# Mutating a nanobody against a LytTR family regulator

The target is a LytTR family transcriptional regulator from Bacteroidales.

Target sequence: MSEILRPEFPLGSVTYRHVRDGIFIRQDDYYRKCLYTDLLWVEASGSYSDIHLRDRSRIVVALRIGVMGRYLPASHFVRIHRSYVVSLFDIDTFVGNMLRIGDKWFPIGRLYRPGVLALLNILNYVCRSPEDGG

Starting nanobody, numbered sequentially along the chain: QVQLQESGGGLVQAGGSLRLSCAGSGRISDWPFVAWFRQAPGKEREFVSSILLEDGDPVYRDSVKGRFTIARDNAANAVYLQMNSLKPEDTAVYYCAALARTDFEIYWGQGTQVTVSS

Structure prediction before any mutation:
């Protein structure tokens, strides 16, 4: 049986190229597009993840946070704590074991802190003062 | 609403020690993060030390490492800052800050004065 050749675009490459600015998340009977620029943080809730958006809405996803985090580009998001994945672009303050996004503060877990610090482009975070001989 | 109260400030000679304590309404052990900041006259408030209570992970400003210790005091339902080998440049109002788990807000105490004389 010969296949009829149709002048159509490759679906895989077109679909992959068009959807790089966000993720489609299933709601009951449809999919909602969630732009990465609107996604502020993901919070673990047992076997579920709560996605917190810029408009203060929340989307509940039936994925553990580790799995949910794999759907988010590592250039834009970082795991900071066993319970939190956050937008790198929306962090505006870092101090001690915490960081700030908007008016909210989040803890940085011990196991995650080295990786977070490496991604934040902190100006010479290992720098010692000129008078520090040690 | 979280209410924090610092205690333990005072006047001490250089080389001496003080222990600051931060207690809050409810159980302080239920807060994920507690920190100490300080502000000297004419200067901006600066970070001193913090602790993530769930894993006991402390962080210190470089100038206080080895001299100051932050830790949880379960018996007193508080977080303390043990300050040893105090120097005149440690003179400041010390503030406790805590992150409330439920609203992701930082709450501040009223401050306690620490004065280190030569």
């Amino acid at each position: 049986m010969s296949e009829i050749l149709r002048p159509e675009f490759p679906l895989g490459s077109v679909t992959y190229r068009h959807v790089r600015d966000g993720i489609f998340i299933r709601q009951d009977d449809y999919y909602r597009k969630c732009l990465y620029t609107d996604l502020l943080w993901v919070e673990a809730s047992g076997s579920y993840s709560d996605i917190h958006l810029r408009d203060r809405s929340r989307i509940v996803v039936a994925l553990r946070i580790g799995v949910m985090g794999r759907y988010l580009p590592a250039s834009h998001f970082v795991r900071i704590h066993r319970s939190y994945v956050v937008s790198l672009f929306d962090i505006d303050t870092f101090v001690g074991n915490m960081l700030r996004i908007g008016d909210k503060w989040f803890p940085i877990g011990r196991l995650y802190r080295p990786g977070v610090l490496a991604l934040l482009n902190i100006l010479n975070y290992v720098c010692r003062s000129p008078e520090d001989g040690g | 609403q979280v209410q924090l109260q610092e205690s333990g400030g005072g006047l001490v000679q250089a080389g001496g020690s003080l222990r600051l304590s931060c207690a809050g309404s409810g159980r302080i052990s239920d807060w994920p993060f507690v920190a100490w900041f300080r502000q000297a006259p004419g200067k901006e408030r600066e970070f001193v030390s913090s602790i993530l209570l769930e894993d006991g992970d402390p962080v210190y400003r470089d100038s206080v490492k080895g001299r100051f210790t932050i830790a949880r005091d379960n018996a007193a339902n508080a977080v303390y800052l043990q300050m040893n080998s105090l120097k005149p440049e440690d003179t400041a109002v010390y503030y406790c800050a805590a992150l409330a788990r439920t609203d992701f807000e930082i709450y501040w105490g009223q401050g306690t004065q620490v004065t280190v004389s030569s």

All structures and binding effects here are computed predictions, not measurements.

## 1. Is the S50Q, L52V design predicted to bind more tightly or more loosely than the starting nanobody?

Far more loosely. In the nanobody's CDR2, S50 hydrogen-bonds to the target's N97, while L52 rests against its P107 and G109. The mutant has no reliable modelled placement. Glutamine may be too long for the serine's spot, or valine too short to replace leucine. The starting nanobody remains the working design.

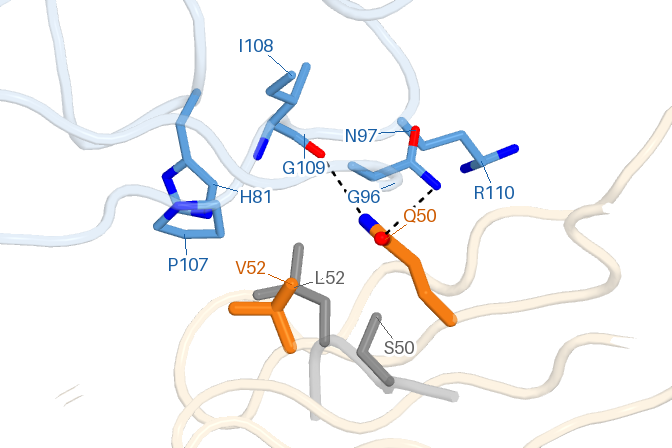
S50Q and L52V near the target's N97, P107 and G109, with old side chains gray, new ones orange and target residues blue. Dashes in these pictures mark polar contacts in a single prediction; the text follows the consensus of the predictions, so the two can differ.

## 2. Does I106L compromise predicted recognition of the target?

No, predicted recognition improves. Either side chain at this CDR3 position lies against the target's M98 and W105, and elsewhere the binder's S50 loses its bond to the target's N97 backbone. The contacts do not explain the gain, though leucine's branching may fit the hydrophobic surface better. I106L enters the working design.

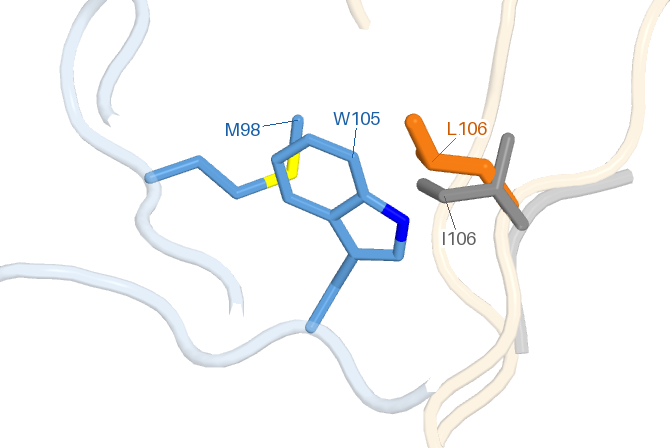
I106L beside the target's M98 and W105.

## 3. Do L52N and V59E impair modelled binding?

Yes, modelled binding is impaired. In CDR2, N52 only grazes the target's P107 and G109, which leucine covered. E59 gains a salt bridge to the target's R113 but leaves its N97, and the binder's E54 loses its salt bridge to the target's R82. The new charge pair apparently cannot offset these losses, so neither mutation is kept.

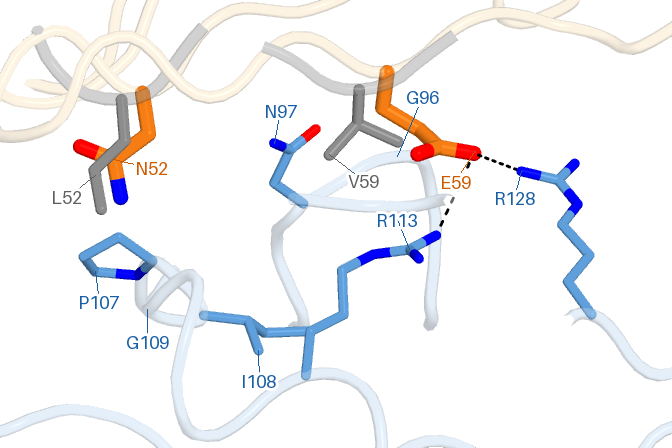
L52N and V59E near the target's N97, P107, G109 and R113.

## 4. With D57G and L99D, is the expected binding tighter or looser?

Much looser. D57 in CDR2 forms a salt bridge with the target's R110 and a backbone hydrogen bond with its N97, while L99 in CDR3 contacts its W105. No convincing complex emerges for the mutant. Glycine could loosen the loop, and aspartate probably puts a charge on a hydrophobic patch. Both are dropped.

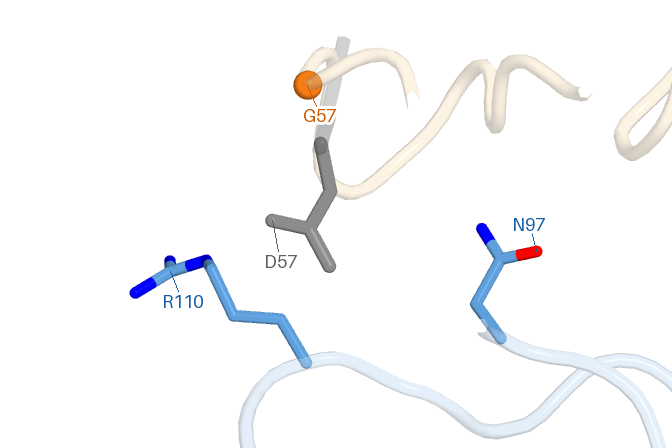
D57G beside the target's N97 and R110.

## 5. Is predicted recognition compromised by P32Y and F104N?

No, it is predicted to improve. P32 in CDR1 makes no lasting contact in the working design, whereas Y32 lies against the target's Y84 and P107 and hydrogen-bonds to Y84.

In CDR3, N104 gives up phenylalanine's packing on the target's W41, Y84 and F106. It keeps the backbone pairing with the target's W105 and adds hydrogen bonds to that backbone and to Y84. The two may share the job of engaging the target's Y84, and both are carried forward.

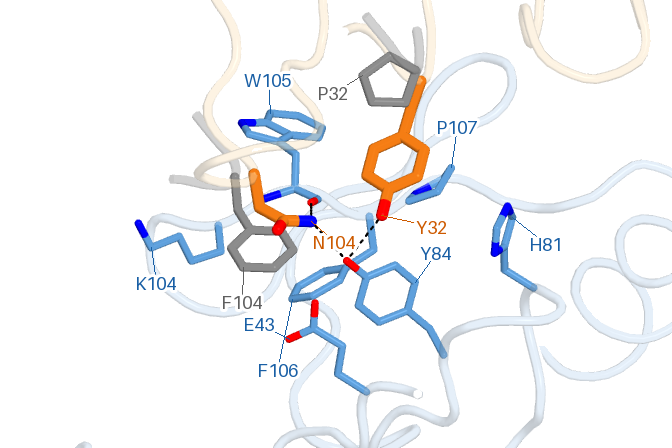
P32Y and F104N around the target's Y84, W105 and P107.

## 6. Do F33W and S50E impair the computed binding?

Yes, computed binding suffers badly. F33 in CDR1 covers the target's G96, N97 and M98, but W33 reaches only M98. Although E50 hydrogen-bonds to the target's N97, the binder's framework residue F47 leaves the target's V95 and G96, and its D57 loses the backbone bond to N97. The larger side chains may push these surfaces apart. Neither is retained.

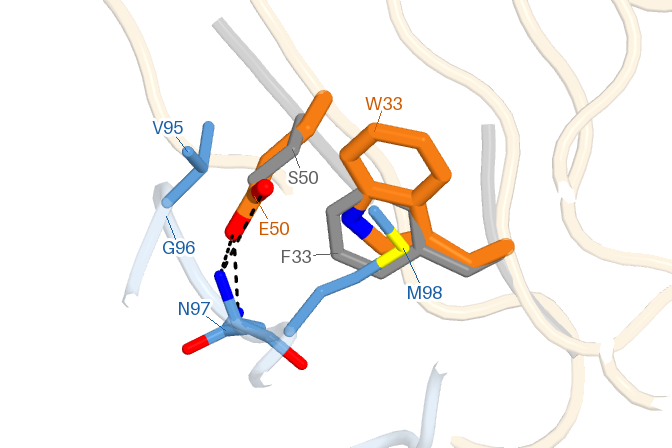
F33W and S50E along the target's V95 to M98.

## 7. Does Y32F make a tighter or a looser predicted binder?

Neither; predicted affinity roughly matches the working design. Removing the hydroxyl removes the hydrogen bond to the target's Y84, but the ring still sits against its Y84 and P107. This suggests the ring matters more than that bond. Y32 stays.

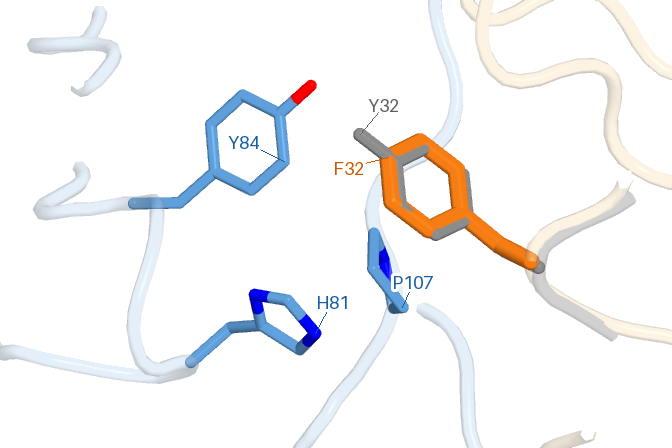
Y32F beside the target's Y84 and P107.

## 8. Do V59L and L106K compromise modelled recognition?

Yes, modelled recognition is severely compromised. L59 still meets the target's G96, N97 and R113, and K106 still meets its M98 and W105. The target's N97 loses contact with the binder's F33 and D57 but gains a bond from S50. A charge on a hydrophobic surface is a plausible cause, though crowding by L59 cannot be excluded. Both are discarded.

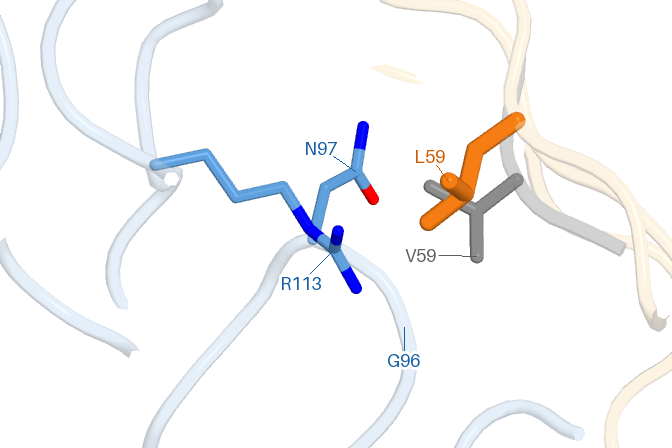
V59L near the target's G96, N97 and R113.

## 9. Is L99Y expected to impair binding?

Yes, expected binding falls sharply. The binder's L99 nestles against the target's W105, F106 and P107, and with tyrosine the nanobody cannot be placed with confidence. Either the rigid ring or its polar hydroxyl could be at fault. L99 stays.

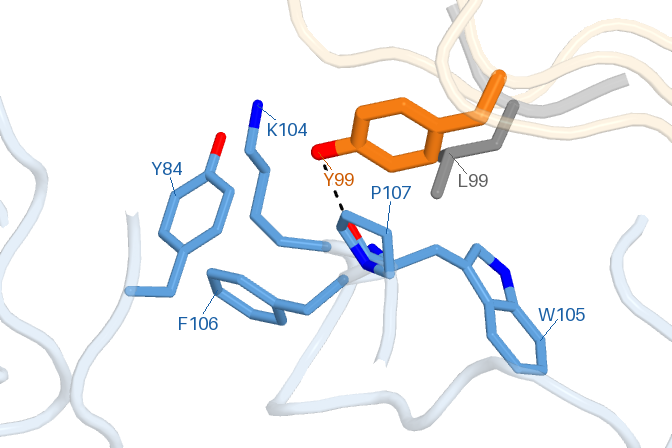
L99Y by the target's W105, F106 and P107.

## 10. Is the L99F design a tighter or a looser binder in the prediction?

Far looser. Phenylalanine has no hydroxyl, yet replacing the leucine that meets the target's W105, F106 and P107 again leaves no dependable complex. The ring itself therefore seems too bulky or wrongly shaped for this site. The working design is unchanged.

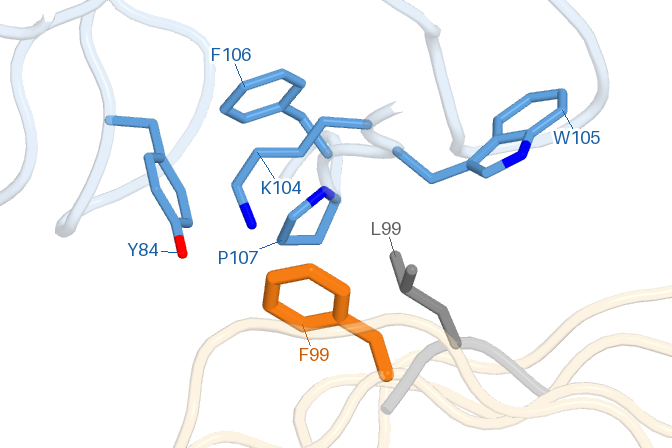
L99F by the target's W105, F106 and P107.

## 11. Does pairing L99F with L106G compromise predicted recognition?

Yes, predicted recognition drops steeply. This time a complex is modelled, with F99 against the target's M98 and W105 and away from its F106 and P107. G106 makes no stable contact, and the binder's D103 and N104 lose hydrogen bonds to the target's K104 and Y84. Glycine may make room for the ring at the expense of CDR3's fit. The pair is rejected.

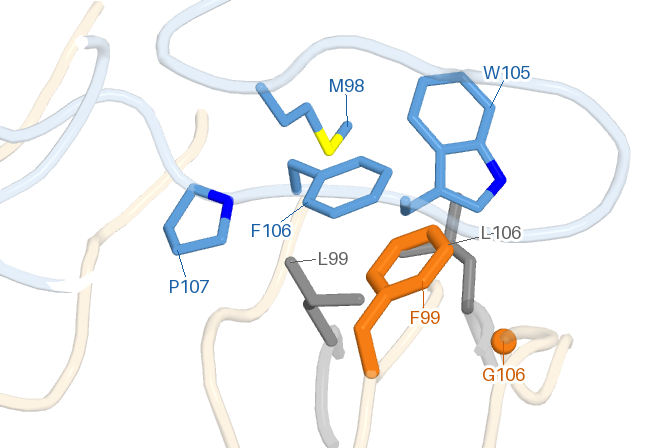
L99F and L106G near the target's M98, W105, F106 and P107.

## 12. Do D57F and L99A impair modelled binding?

No, they improve modelled binding. F57 gives up the salt bridge to the target's R110, but keeps the backbone bond to its N97 and lies against R110 and R113. Aromatic rings can pair well with arginine's flat, charged end.

A99 only brushes the target's W105, while the binder's F33 and L52 gain contact with the target's P107. The new ring may outweigh the lost leucine packing, but neither mutation is tested alone. Both join the working design.

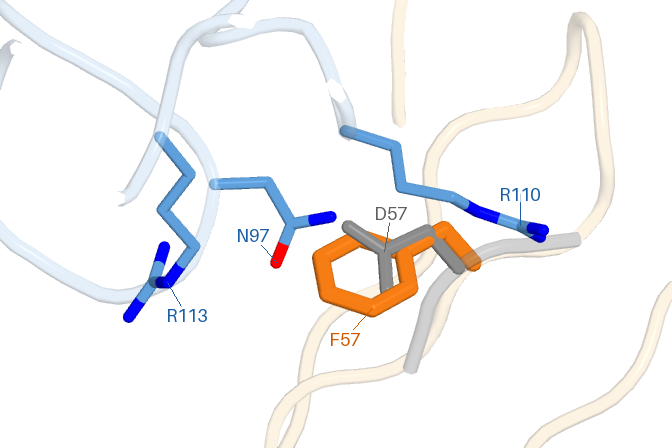
D57F near the target's N97, R110 and R113.

## 13. Do F33V and A99I give tighter or looser computed binding?

Tighter. I99 fills out against the target's M98, W105 and F106, while the smaller V33 keeps contact with the target's P107 and trades M98 for N97. The binder's F37 and L106 regain the target's V95 and M98, respectively. Moving bulk from position 33 to 99 may let the hydrophobic surfaces fit more closely. Both are adopted.

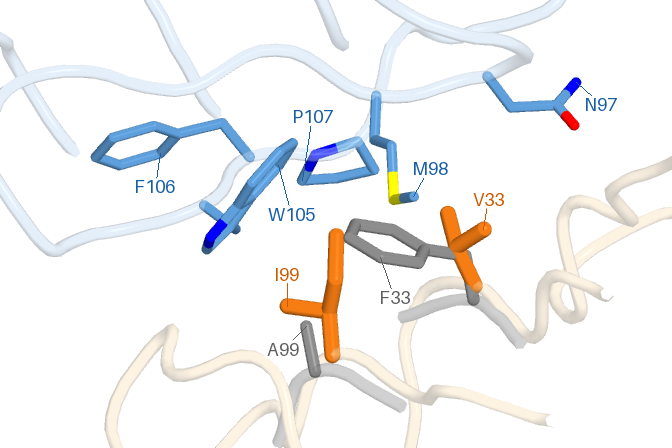
F33V and A99I among the target's N97, M98, W105, F106 and P107.

## 14. Does I51S compromise expected recognition?

No, expected recognition is essentially unaffected. Both side chains at this CDR2 position scarcely reach the target's N97, which probably explains the tolerance. The neighboring L52 picks up the target's N97, I108 and R110 without evident benefit. I51 stays.

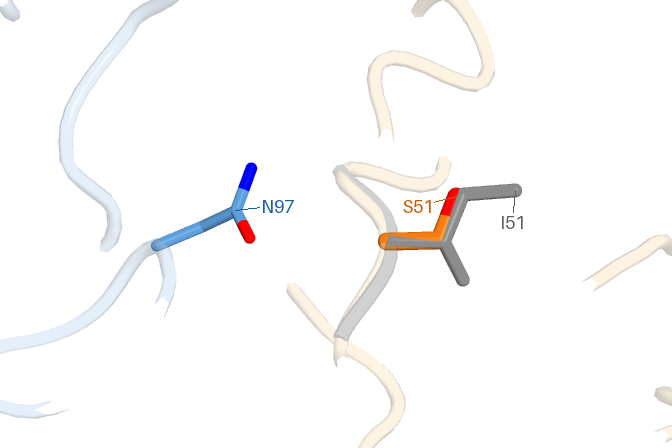
I51S near the target's N97.

## 15. Is predicted binding impaired by S50D and E54Q?

No, predicted binding is left about intact. D50 preserves serine's hydrogen bonds to the target's N97, while Q54 loses glutamate's bond to its H81. Position 50 can evidently take a short acidic side chain, and the H81 bond seems dispensable, unless the two effects cancel. The working design keeps S50 and E54.

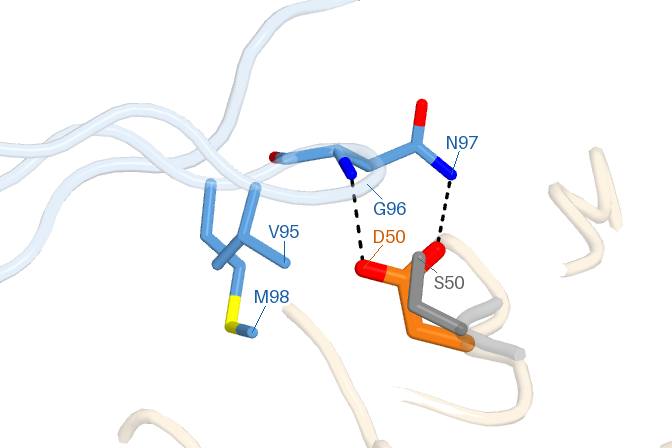
S50D along the target's V95 to M98.

## 16. Is the Y32N, N104G design modelled as a tighter or a looser binder?

Looser. N32 keeps only the contact with the target's P107, and G104 only the backbone pairing with its W105, so both let go of the target's Y84. The binder's D103 and E105 also lose their bonds to the target's K104. Backbone pairing seems to need support from the surrounding side chains. Neither mutation is kept.

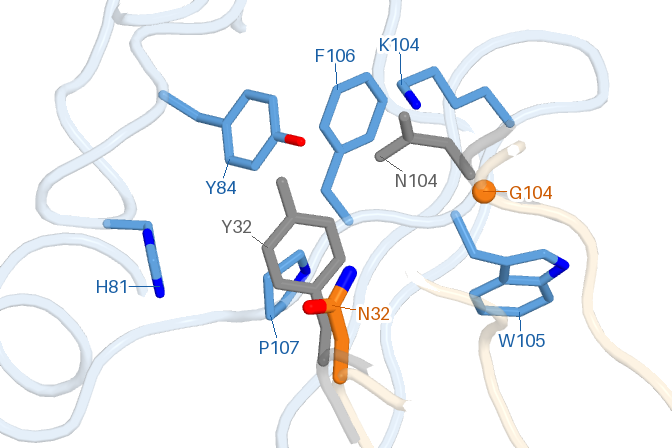
Y32N and N104G around the target's Y84, K104, W105 and P107.

## 17. Do V59N and I99F compromise computed recognition?

Yes, computed recognition is heavily compromised. The binder's V59 lies on the target's G96, N97 and R113, and its I99 on the target's M98, W105 and F106. The mutant yields no trustworthy complex. The result fits the earlier trouble with rings at position 99, though the polar N59 may contribute. Both are set aside.

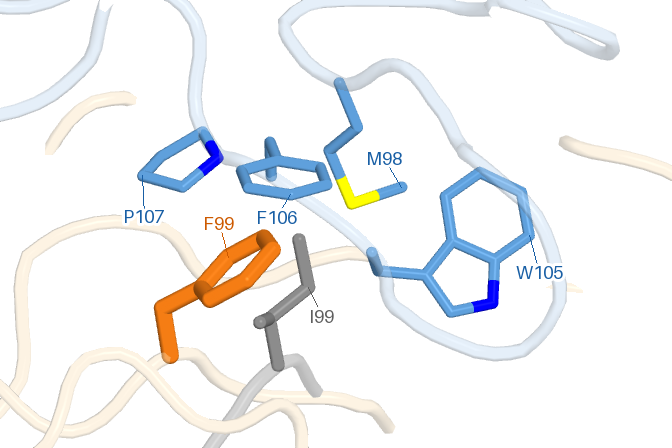
I99F by the target's M98, W105 and F106.

## 18. Does A35G impair predicted binding?

No, predicted binding hardly changes. A35 in CDR1 only skims the target's M98, and glycine makes no persistent contact, so the methyl group appears to add little. A35 stays.

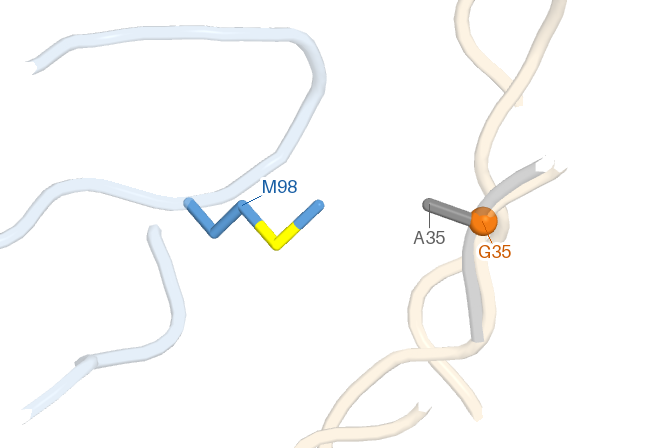
A35G near the target's M98.

## What does this target want from a binder?

The best design is design 13, carrying P32Y, F33V, D57F, L99I, F104N and I106L. It has a confidently modelled interface and is predicted to bind far better than the starting nanobody.

Final sequence: QVQLQESGGGLVQAGGSLRLSCAGSGRISDWYVVAWFRQAPGKEREFVSSILLEDGFPVYRDSVKGRFTIARDNAANAVYLQMNSLKPEDTAVYYCAAIARTDNELYWGQGTQVTVSS

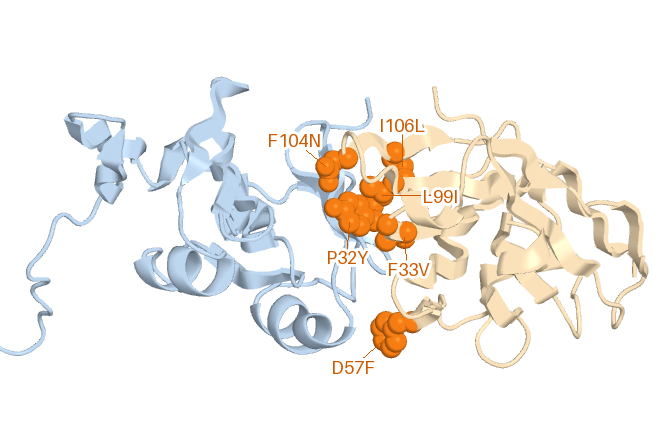
The whole final complex, with the target pale blue, the binder pale orange and side chains that differ from the start as orange spheres.

The predictions favor aliphatic side chains on the target's hydrophobic patch of M98, W105 and F106, with isoleucine at binder position 99 and leucine at 106. Beside the target's Y84 they favor a ring at 32, with or without a hydroxyl, together with asparagine at 104, whose backbone pairs with the target's W105. The binder's D103 and E105 hold the target's K104.

Along the target's V95 to N97, the favored design uses framework residues F37 and F47, valines at 33 and 59, and a short hydrogen-bonding side chain at 50. L52 covers the target's G109, and F57 rests on its R110, where a salt bridge appears unnecessary. Binder positions 35 and 51 seem to matter little.

The clearest thing to avoid is an aromatic ring at 99. The predictions also disfavor charge at 99 or 106, long side chains at 50, tryptophan at 33, shorter residues at 52, replacing V59, and glycine at 57, 104 or 106. These warnings are less certain because each comes from paired mutations.